A single tyrosine stands out among the aliphatic side chains and acidic loops at this site on a bacterial DUF4178 domain-containing protein. Facing it is a 79-residue minibinder, which makes contact through two helices. Every structure and outcome here is computed, and no experiment backs any of them.

Target: MSKGNHHFIFQPGIWLGEGKVKLSISDEELRFFTRWNVKKEKKAVKIPGFQEIEIKGIPEKMCNYFSFYNFGDHDFKVKLENQNIGEVIGEGIIRKDTIAWEFRLNDIGFEGFEFYKLQEDGSYFMHAEYVTQDEYRTVIQGKIWKKSSS

Starting binder: GVTKDDIIDLLREYARARWELMRIRVQLRRARRNGADDDVIRRLEDAIAAMRRELDGMEQRIKAARREYRAQQAAEDAQ

Co-folded model of the target and the binder:
């Protein structure tokens, strides 16, 4: 039984977000915007999530196709597919005010984590760090909130 | 002089180049898994090496731009 059914990946709808991206060679930050589309699964066995990411000044969007599955009391599996990294499978955790996942031990050398901490107003602070086999590191920090509409 | 917007533009191009390198590495891994010909593998490896060199050049340009920007800021603050 999942203790975190309130978290955004279990809530059908649109989540919007914004924040900063820092690349390892510089203290300067790139601004990003994101949009999550979470859909309801009738079977509730597997939850698909679609995330668009736009970095200000870069015309192409990054599209992340998530699948969240094999839910235990405090954990789950996650699959991420995107055109830049292909397909990776990772592990997630569920806590009362936190949902997070990580990717390790994959053939493409893509490692990192995403951490979402629920705030009192229902939004999330998010923090992510990723590194590639070329040792290019990316730090992402931001906030996501549910789109207010019907 | 070098502005902060100039550095941000360089970082945008650097981010795109890092994404492209990852895409090529995924193509190489898939080609190896699928038993692609040696010529295909070699072309992908050559593309990765070329992209790595381009990224190194971008890093040097970004570091130089950041040094110039910081020097300009320090000179202005000292006046």

Each round edits the parent, meaning the best design so far.

Which direction does predicted binding move with R12→S? Downward. On the binder's first helix, R12 hydrogen-bonds to the backbone of target K56 and lies against G57 and I58. Serine keeps only G57, probably being too short to reach the rest of that loop.

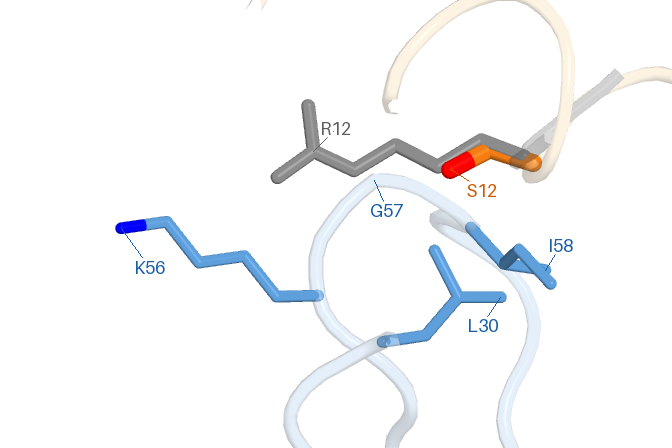
R12→S near target K56, G57 and I58, with the old side chain gray, the new one orange and the target's residues blue. These views use one predicted model apiece and draw its polar contacts as dashes; the text goes by what most predictions agree on, which may be fewer bonds.

Is L11→N a predicted improvement over the parent? No, it is a long step backward. L11, also on the first helix, nestles among target I25, S26, E28 and L30. Asparagine trades all this for a hydrogen bond to S26, apparently poor compensation for the lost nonpolar contact.

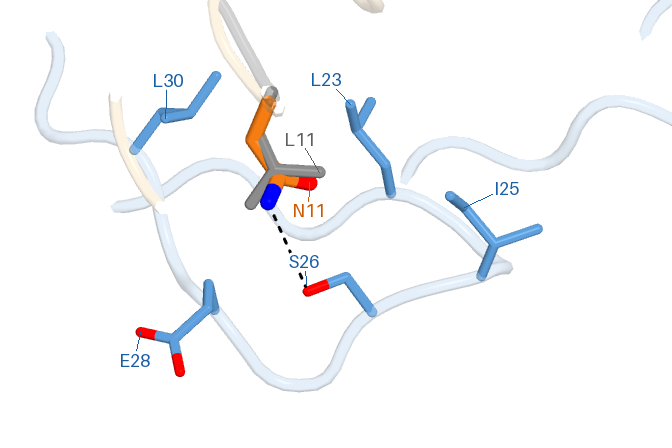
L11→N beside target I25, S26, E28 and L30.

Do L11→V and R18→E together weaken predicted binding? Yes, they weaken it. Valine touches target L23 and L30 but loses I25, S26 and E28. Further along the helix, glutamate stays against target Y136 without arginine's hydrogen bonds to T138 and the R137 backbone. Either edit could be responsible.

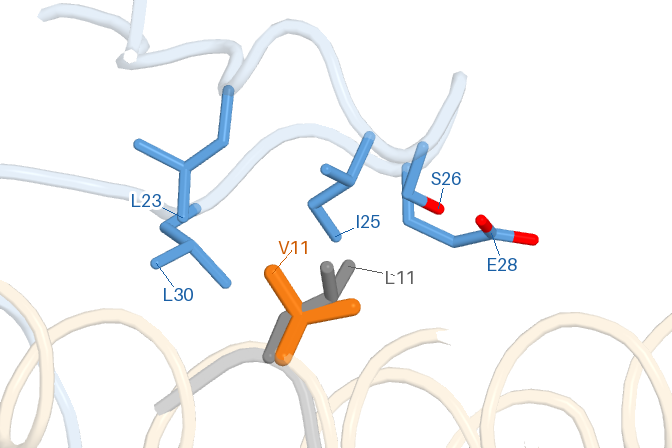
L11→V near target L23, I25 and L30.

Which way does L11→S move predicted binding? Sharply downward. Like asparagine, serine hydrogen-bonds to target S26 and gives up leucine's packing, which suggests that a small polar group is a poor match between I25 and L30.

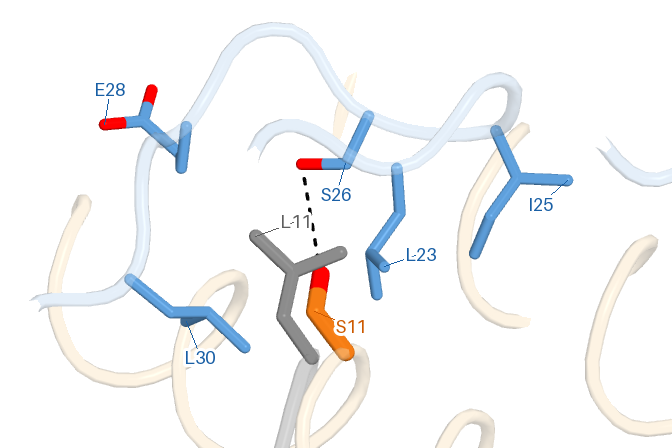
L11→S beside target I25, S26 and L30.

Does I8→R improve on the parent in the prediction? No, it is on par. Arginine keeps this first-helix position's contact with target L30 and adds a salt bridge to E28. However, binder R66 on the second helix loses its own bridge to E28, so the changes may cancel.

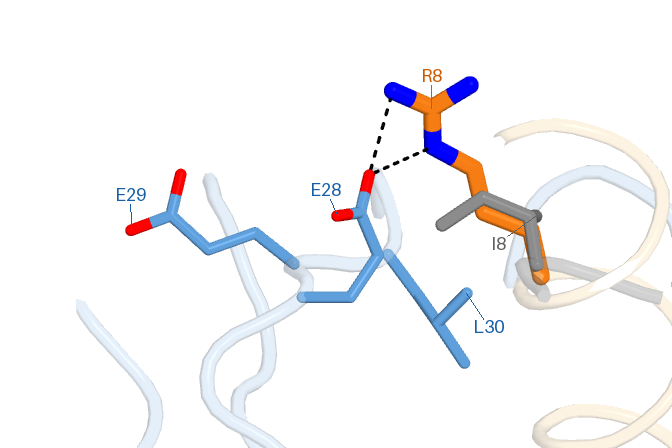
I8→R near target E28 and L30.

Is the binder expected to be weaker with R12→K and R23→W? Yes, much weaker. Lysine still lies along target G57 and I58 but misses the K56 backbone. Binder R23, on the first helix, hydrogen-bonds to target N84, whereas tryptophan only grazes Q83 and N84. Both losses may matter.

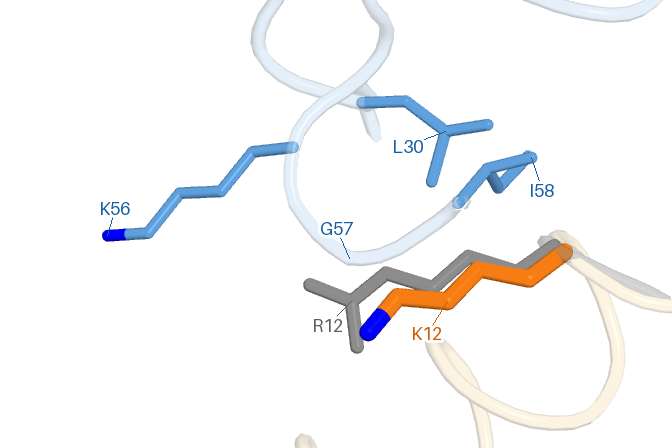
R12→K beside target K56, G57 and I58.

Where does predicted binding go with L11→F? Far downward. Phenylalanine keeps leucine's target partners and adds L23, while binder I8 slips off target L30. The contacts do not explain so large a drop, though they show that touching more residues is no guarantee.

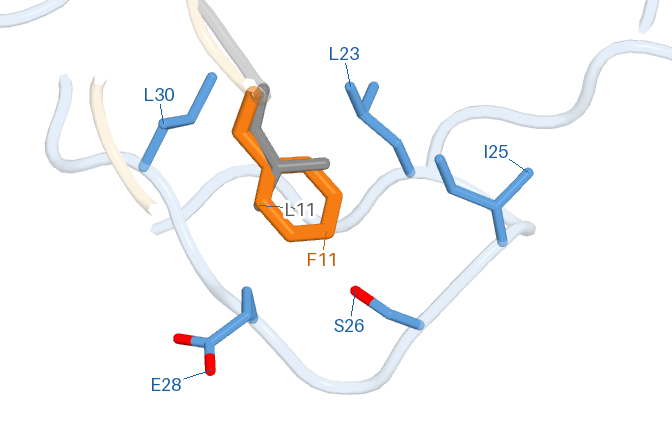
L11→F among target L23, I25, S26, E28 and L30.

Are L11→M and R12→P a predicted improvement? No, they are a step backward. Methionine gains target L23 but loses I25 and E28. Proline touches target L30, G57 and I58, but cannot hydrogen-bond to K56 and tends to disrupt helices. Their separate costs are unknown.

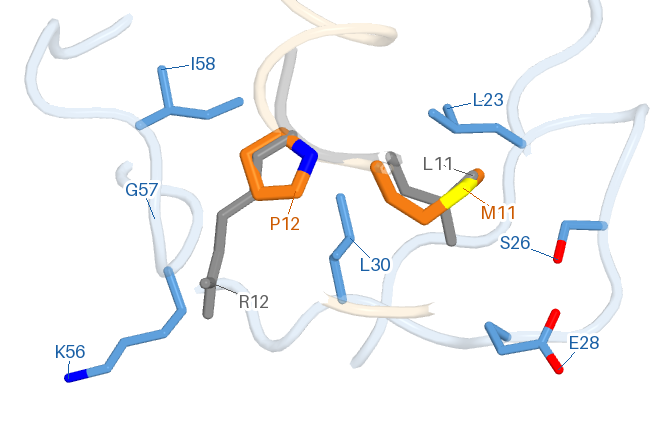
L11→M and R12→P near target L23, L30, K56 and I58.

Does Y14→R make for a weaker binder in the model? Yes, far weaker. In the parent, this first-helix tyrosine rests on target L23 and I25. A charged, flexible chain plausibly suits that greasy surface poorly, but the variant cannot be placed reliably, so its contacts are unknown.

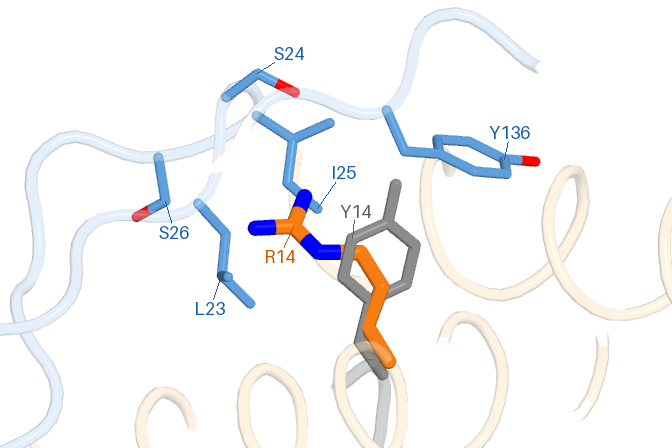
Y14→R laid onto the earlier design's pose, near target L23 and I25.

In which direction does R12→F take predicted binding? Steeply downward. No trustworthy arrangement of the complex emerges. Phenylalanine cannot donate arginine's hydrogen bond to target K56, but serine also lacks that bond and fares less badly, so the bulky ring may add a cost.

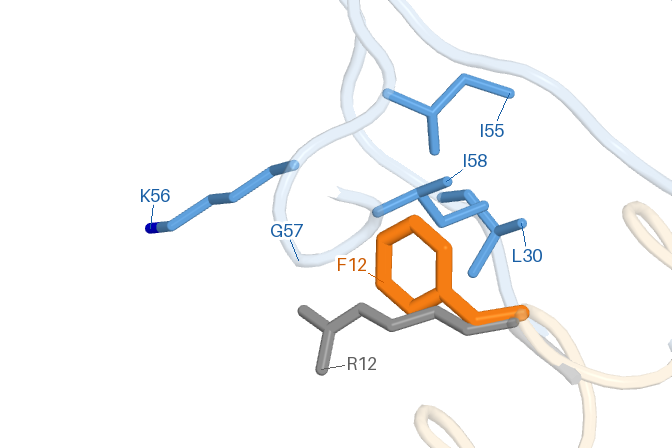
R12→F laid onto the earlier design's pose, near target K56, G57 and I58.

Is M22→Q predicted to improve on the parent? Yes, it is an improvement. On the first helix, methionine contacts target I85, F110 and T132. Glutamine keeps T132 and shifts toward N84, which binder R23 now also leans against. An amide may suit these polar neighbors better, though the contacts give no decisive reason. The edit is carried forward.

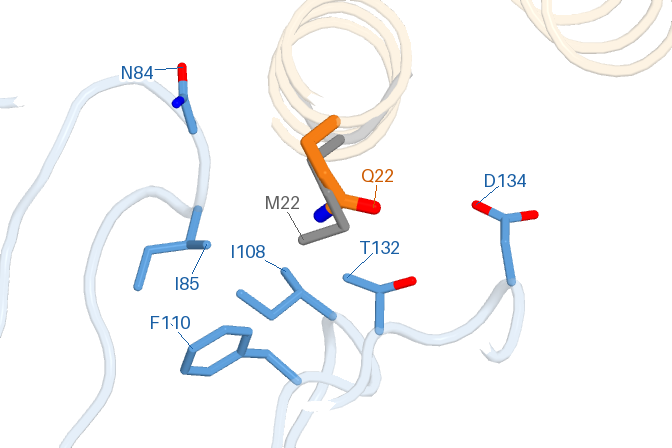
M22→Q near target N84, I85, F110 and T132.

Do L11→Y and W19→N weaken the new parent's predicted binding? Yes, they do. Tyrosine keeps much of leucine's packing and hydrogen-bonds to the backbone of target L23 and E28. Binder W19, on the first helix, spans target I55, I58, M62 and N84, while asparagine retains only N84, adding a hydrogen bond there. Uncovering that hydrophobic patch may be costly, but neither edit is tested alone.

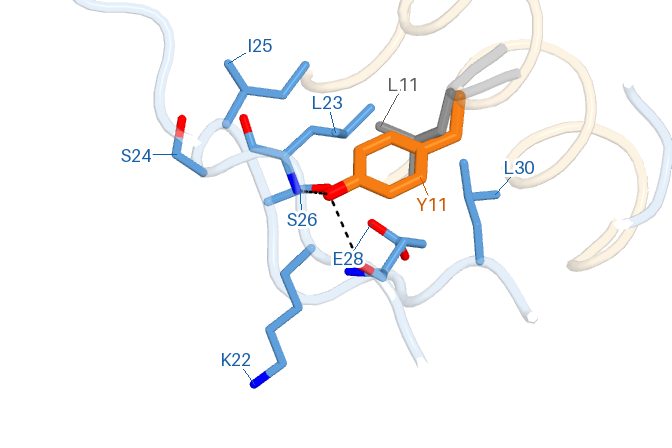
L11→Y among target L23, I25, E28 and L30.

Which way does predicted binding move with R18→W and W19→A? Downward. The new tryptophan lies against target T132 and Y136 without arginine's hydrogen bonds, and alanine merely brushes N84. Binder L21 loses its target contacts too. Again the patch under W19 is vacated, though the drop cannot be assigned to one edit.

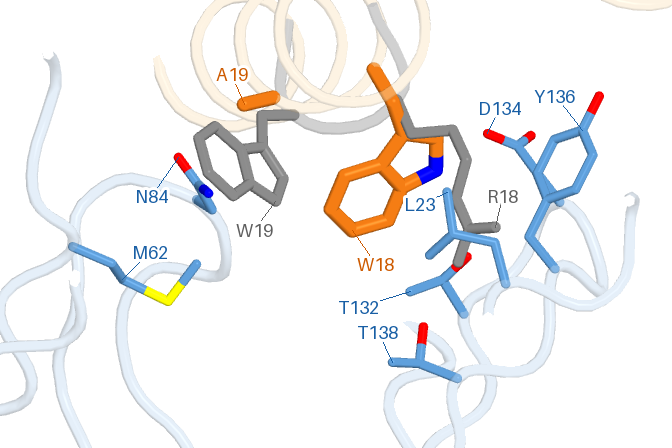
R18→W and W19→A near target M62, N84, T132 and Y136.

Is A15→I a modelled improvement? No, it is level with the parent. This first-helix alanine scarcely reaches the target, while isoleucine fills the space among L23, L30, I55 and I58. Meanwhile binder R18 exchanges its hydrogen bond to target T138 for a salt bridge to D134, and binder L21 loses D134. These shifts may offset the added packing. The edit is not kept in this round.

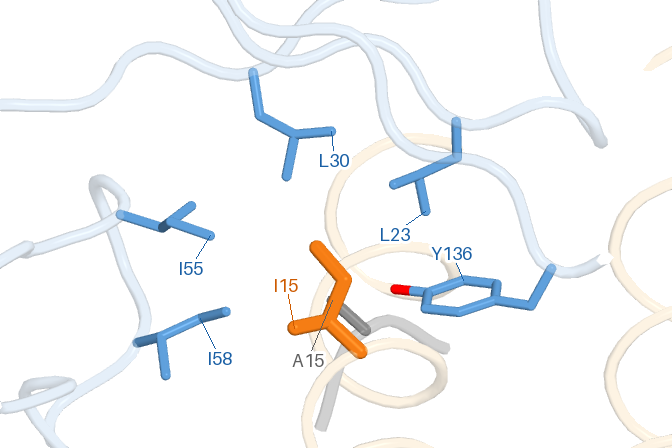
A15→I among target L23, L30, I55 and I58.

Are R12→K and R18→K expected to weaken binding? Yes, greatly. Binder K12 keeps only target I58, and K18 makes just glancing contact with L23, Y136 and T138. Both keep their charge but lose arginine's hydrogen bonds, so charge alone seems insufficient at one or both positions.

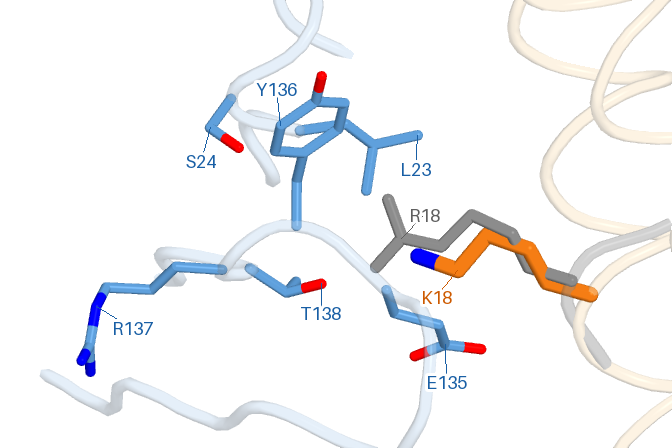
R18→K near target L23, Y136, R137 and T138.

Where does Y14→R take predicted binding now that the parent carries Q22? Far downward again. The model still cannot settle on a placement, reinforcing the inference that target L23 and I25 favor the tyrosine ring.

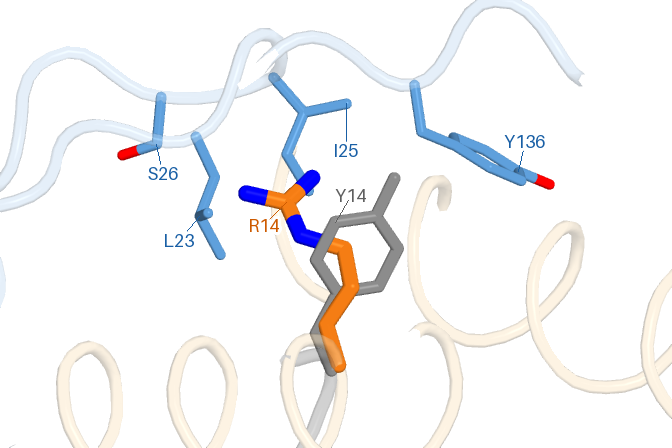
Y14→R laid onto the earlier design's pose, beside target L23, I25 and Y136.

Does L21→T count as a predicted improvement? No, it is a step back. This first-helix leucine rests against target D134 and Y136, while threonine holds no lasting contact. Binder L55 on the second helix also loses Y136. The shorter, more polar side chain probably leaves that ring less well covered.

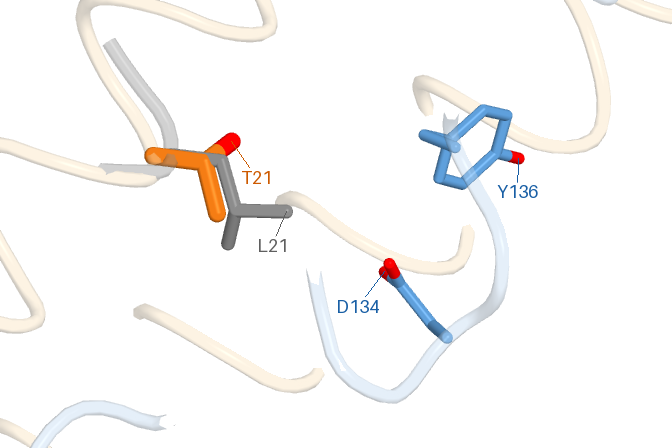
L21→T beside target D134 and Y136.

Do A15→I and R18→H together weaken predicted binding? No, they strengthen it. Isoleucine again fills in among target L23, L30, I55 and I58. Histidine stays against target Y136 and drops arginine's hydrogen bonds, while binder Y14 gains Y136 and binder L21 and L55 lose it. Since A15→I alone is neutral on this parent, R18→H makes the difference, at least alongside I15. Perhaps a compact ring fits better there, though the contacts do not settle it. Both edits are kept.

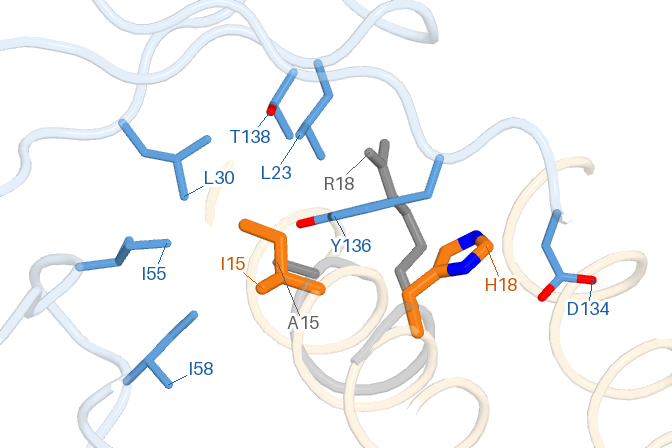
A15→I and R18→H near target L23, L30, I55, I58 and Y136.

The best design overall carries A15→I, R18→H and M22→Q, and is predicted to bind better than the start, with a confidently modelled interface.

Final binder: GVTKDDIIDLLREYIRAHWELQRIRVQLRRARRNGADDDVIRRLEDAIAAMRRELDGMEQRIKAARREYRAQQAAEDAQ

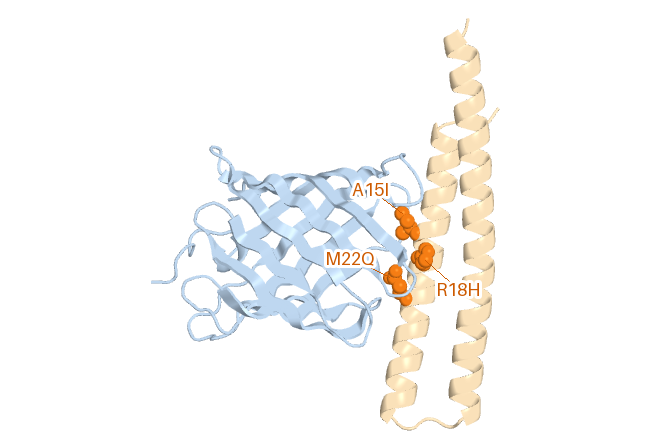
The whole final complex, target pale blue and binder pale orange, with side chains that differ from the start as orange spheres.

What does this target want from a binder? The predictions favor a first helix that covers its hydrophobic surface: leucine at binder position 11 against target I25 and L30, tyrosine at 14 against L23 and I25, and leucine at 21 near D134. Tryptophan at 19, over target I55, I58 and M62, looks worth keeping, though it is only replaced in paired edits. Isoleucine at 15 helps in partnership with histidine at 18, which sits against target Y136.

On the polar side, the predictions favor arginine at binder position 12 for the target's K56 backbone and glutamine at 22, which hydrogen-bonds to target N84 in the final model. Binder R16, R25, R52, R66 and R70 form salt bridges with the target's acidic loops, but their importance is untested.

The models argue against small polar residues or phenylalanine at binder position 11, arginine at 14, threonine at 21, serine or phenylalanine at 12, and swapping both R12 and R18 for lysine. A new hydrogen bond or salt bridge offers little predicted benefit when it displaces a contact already there.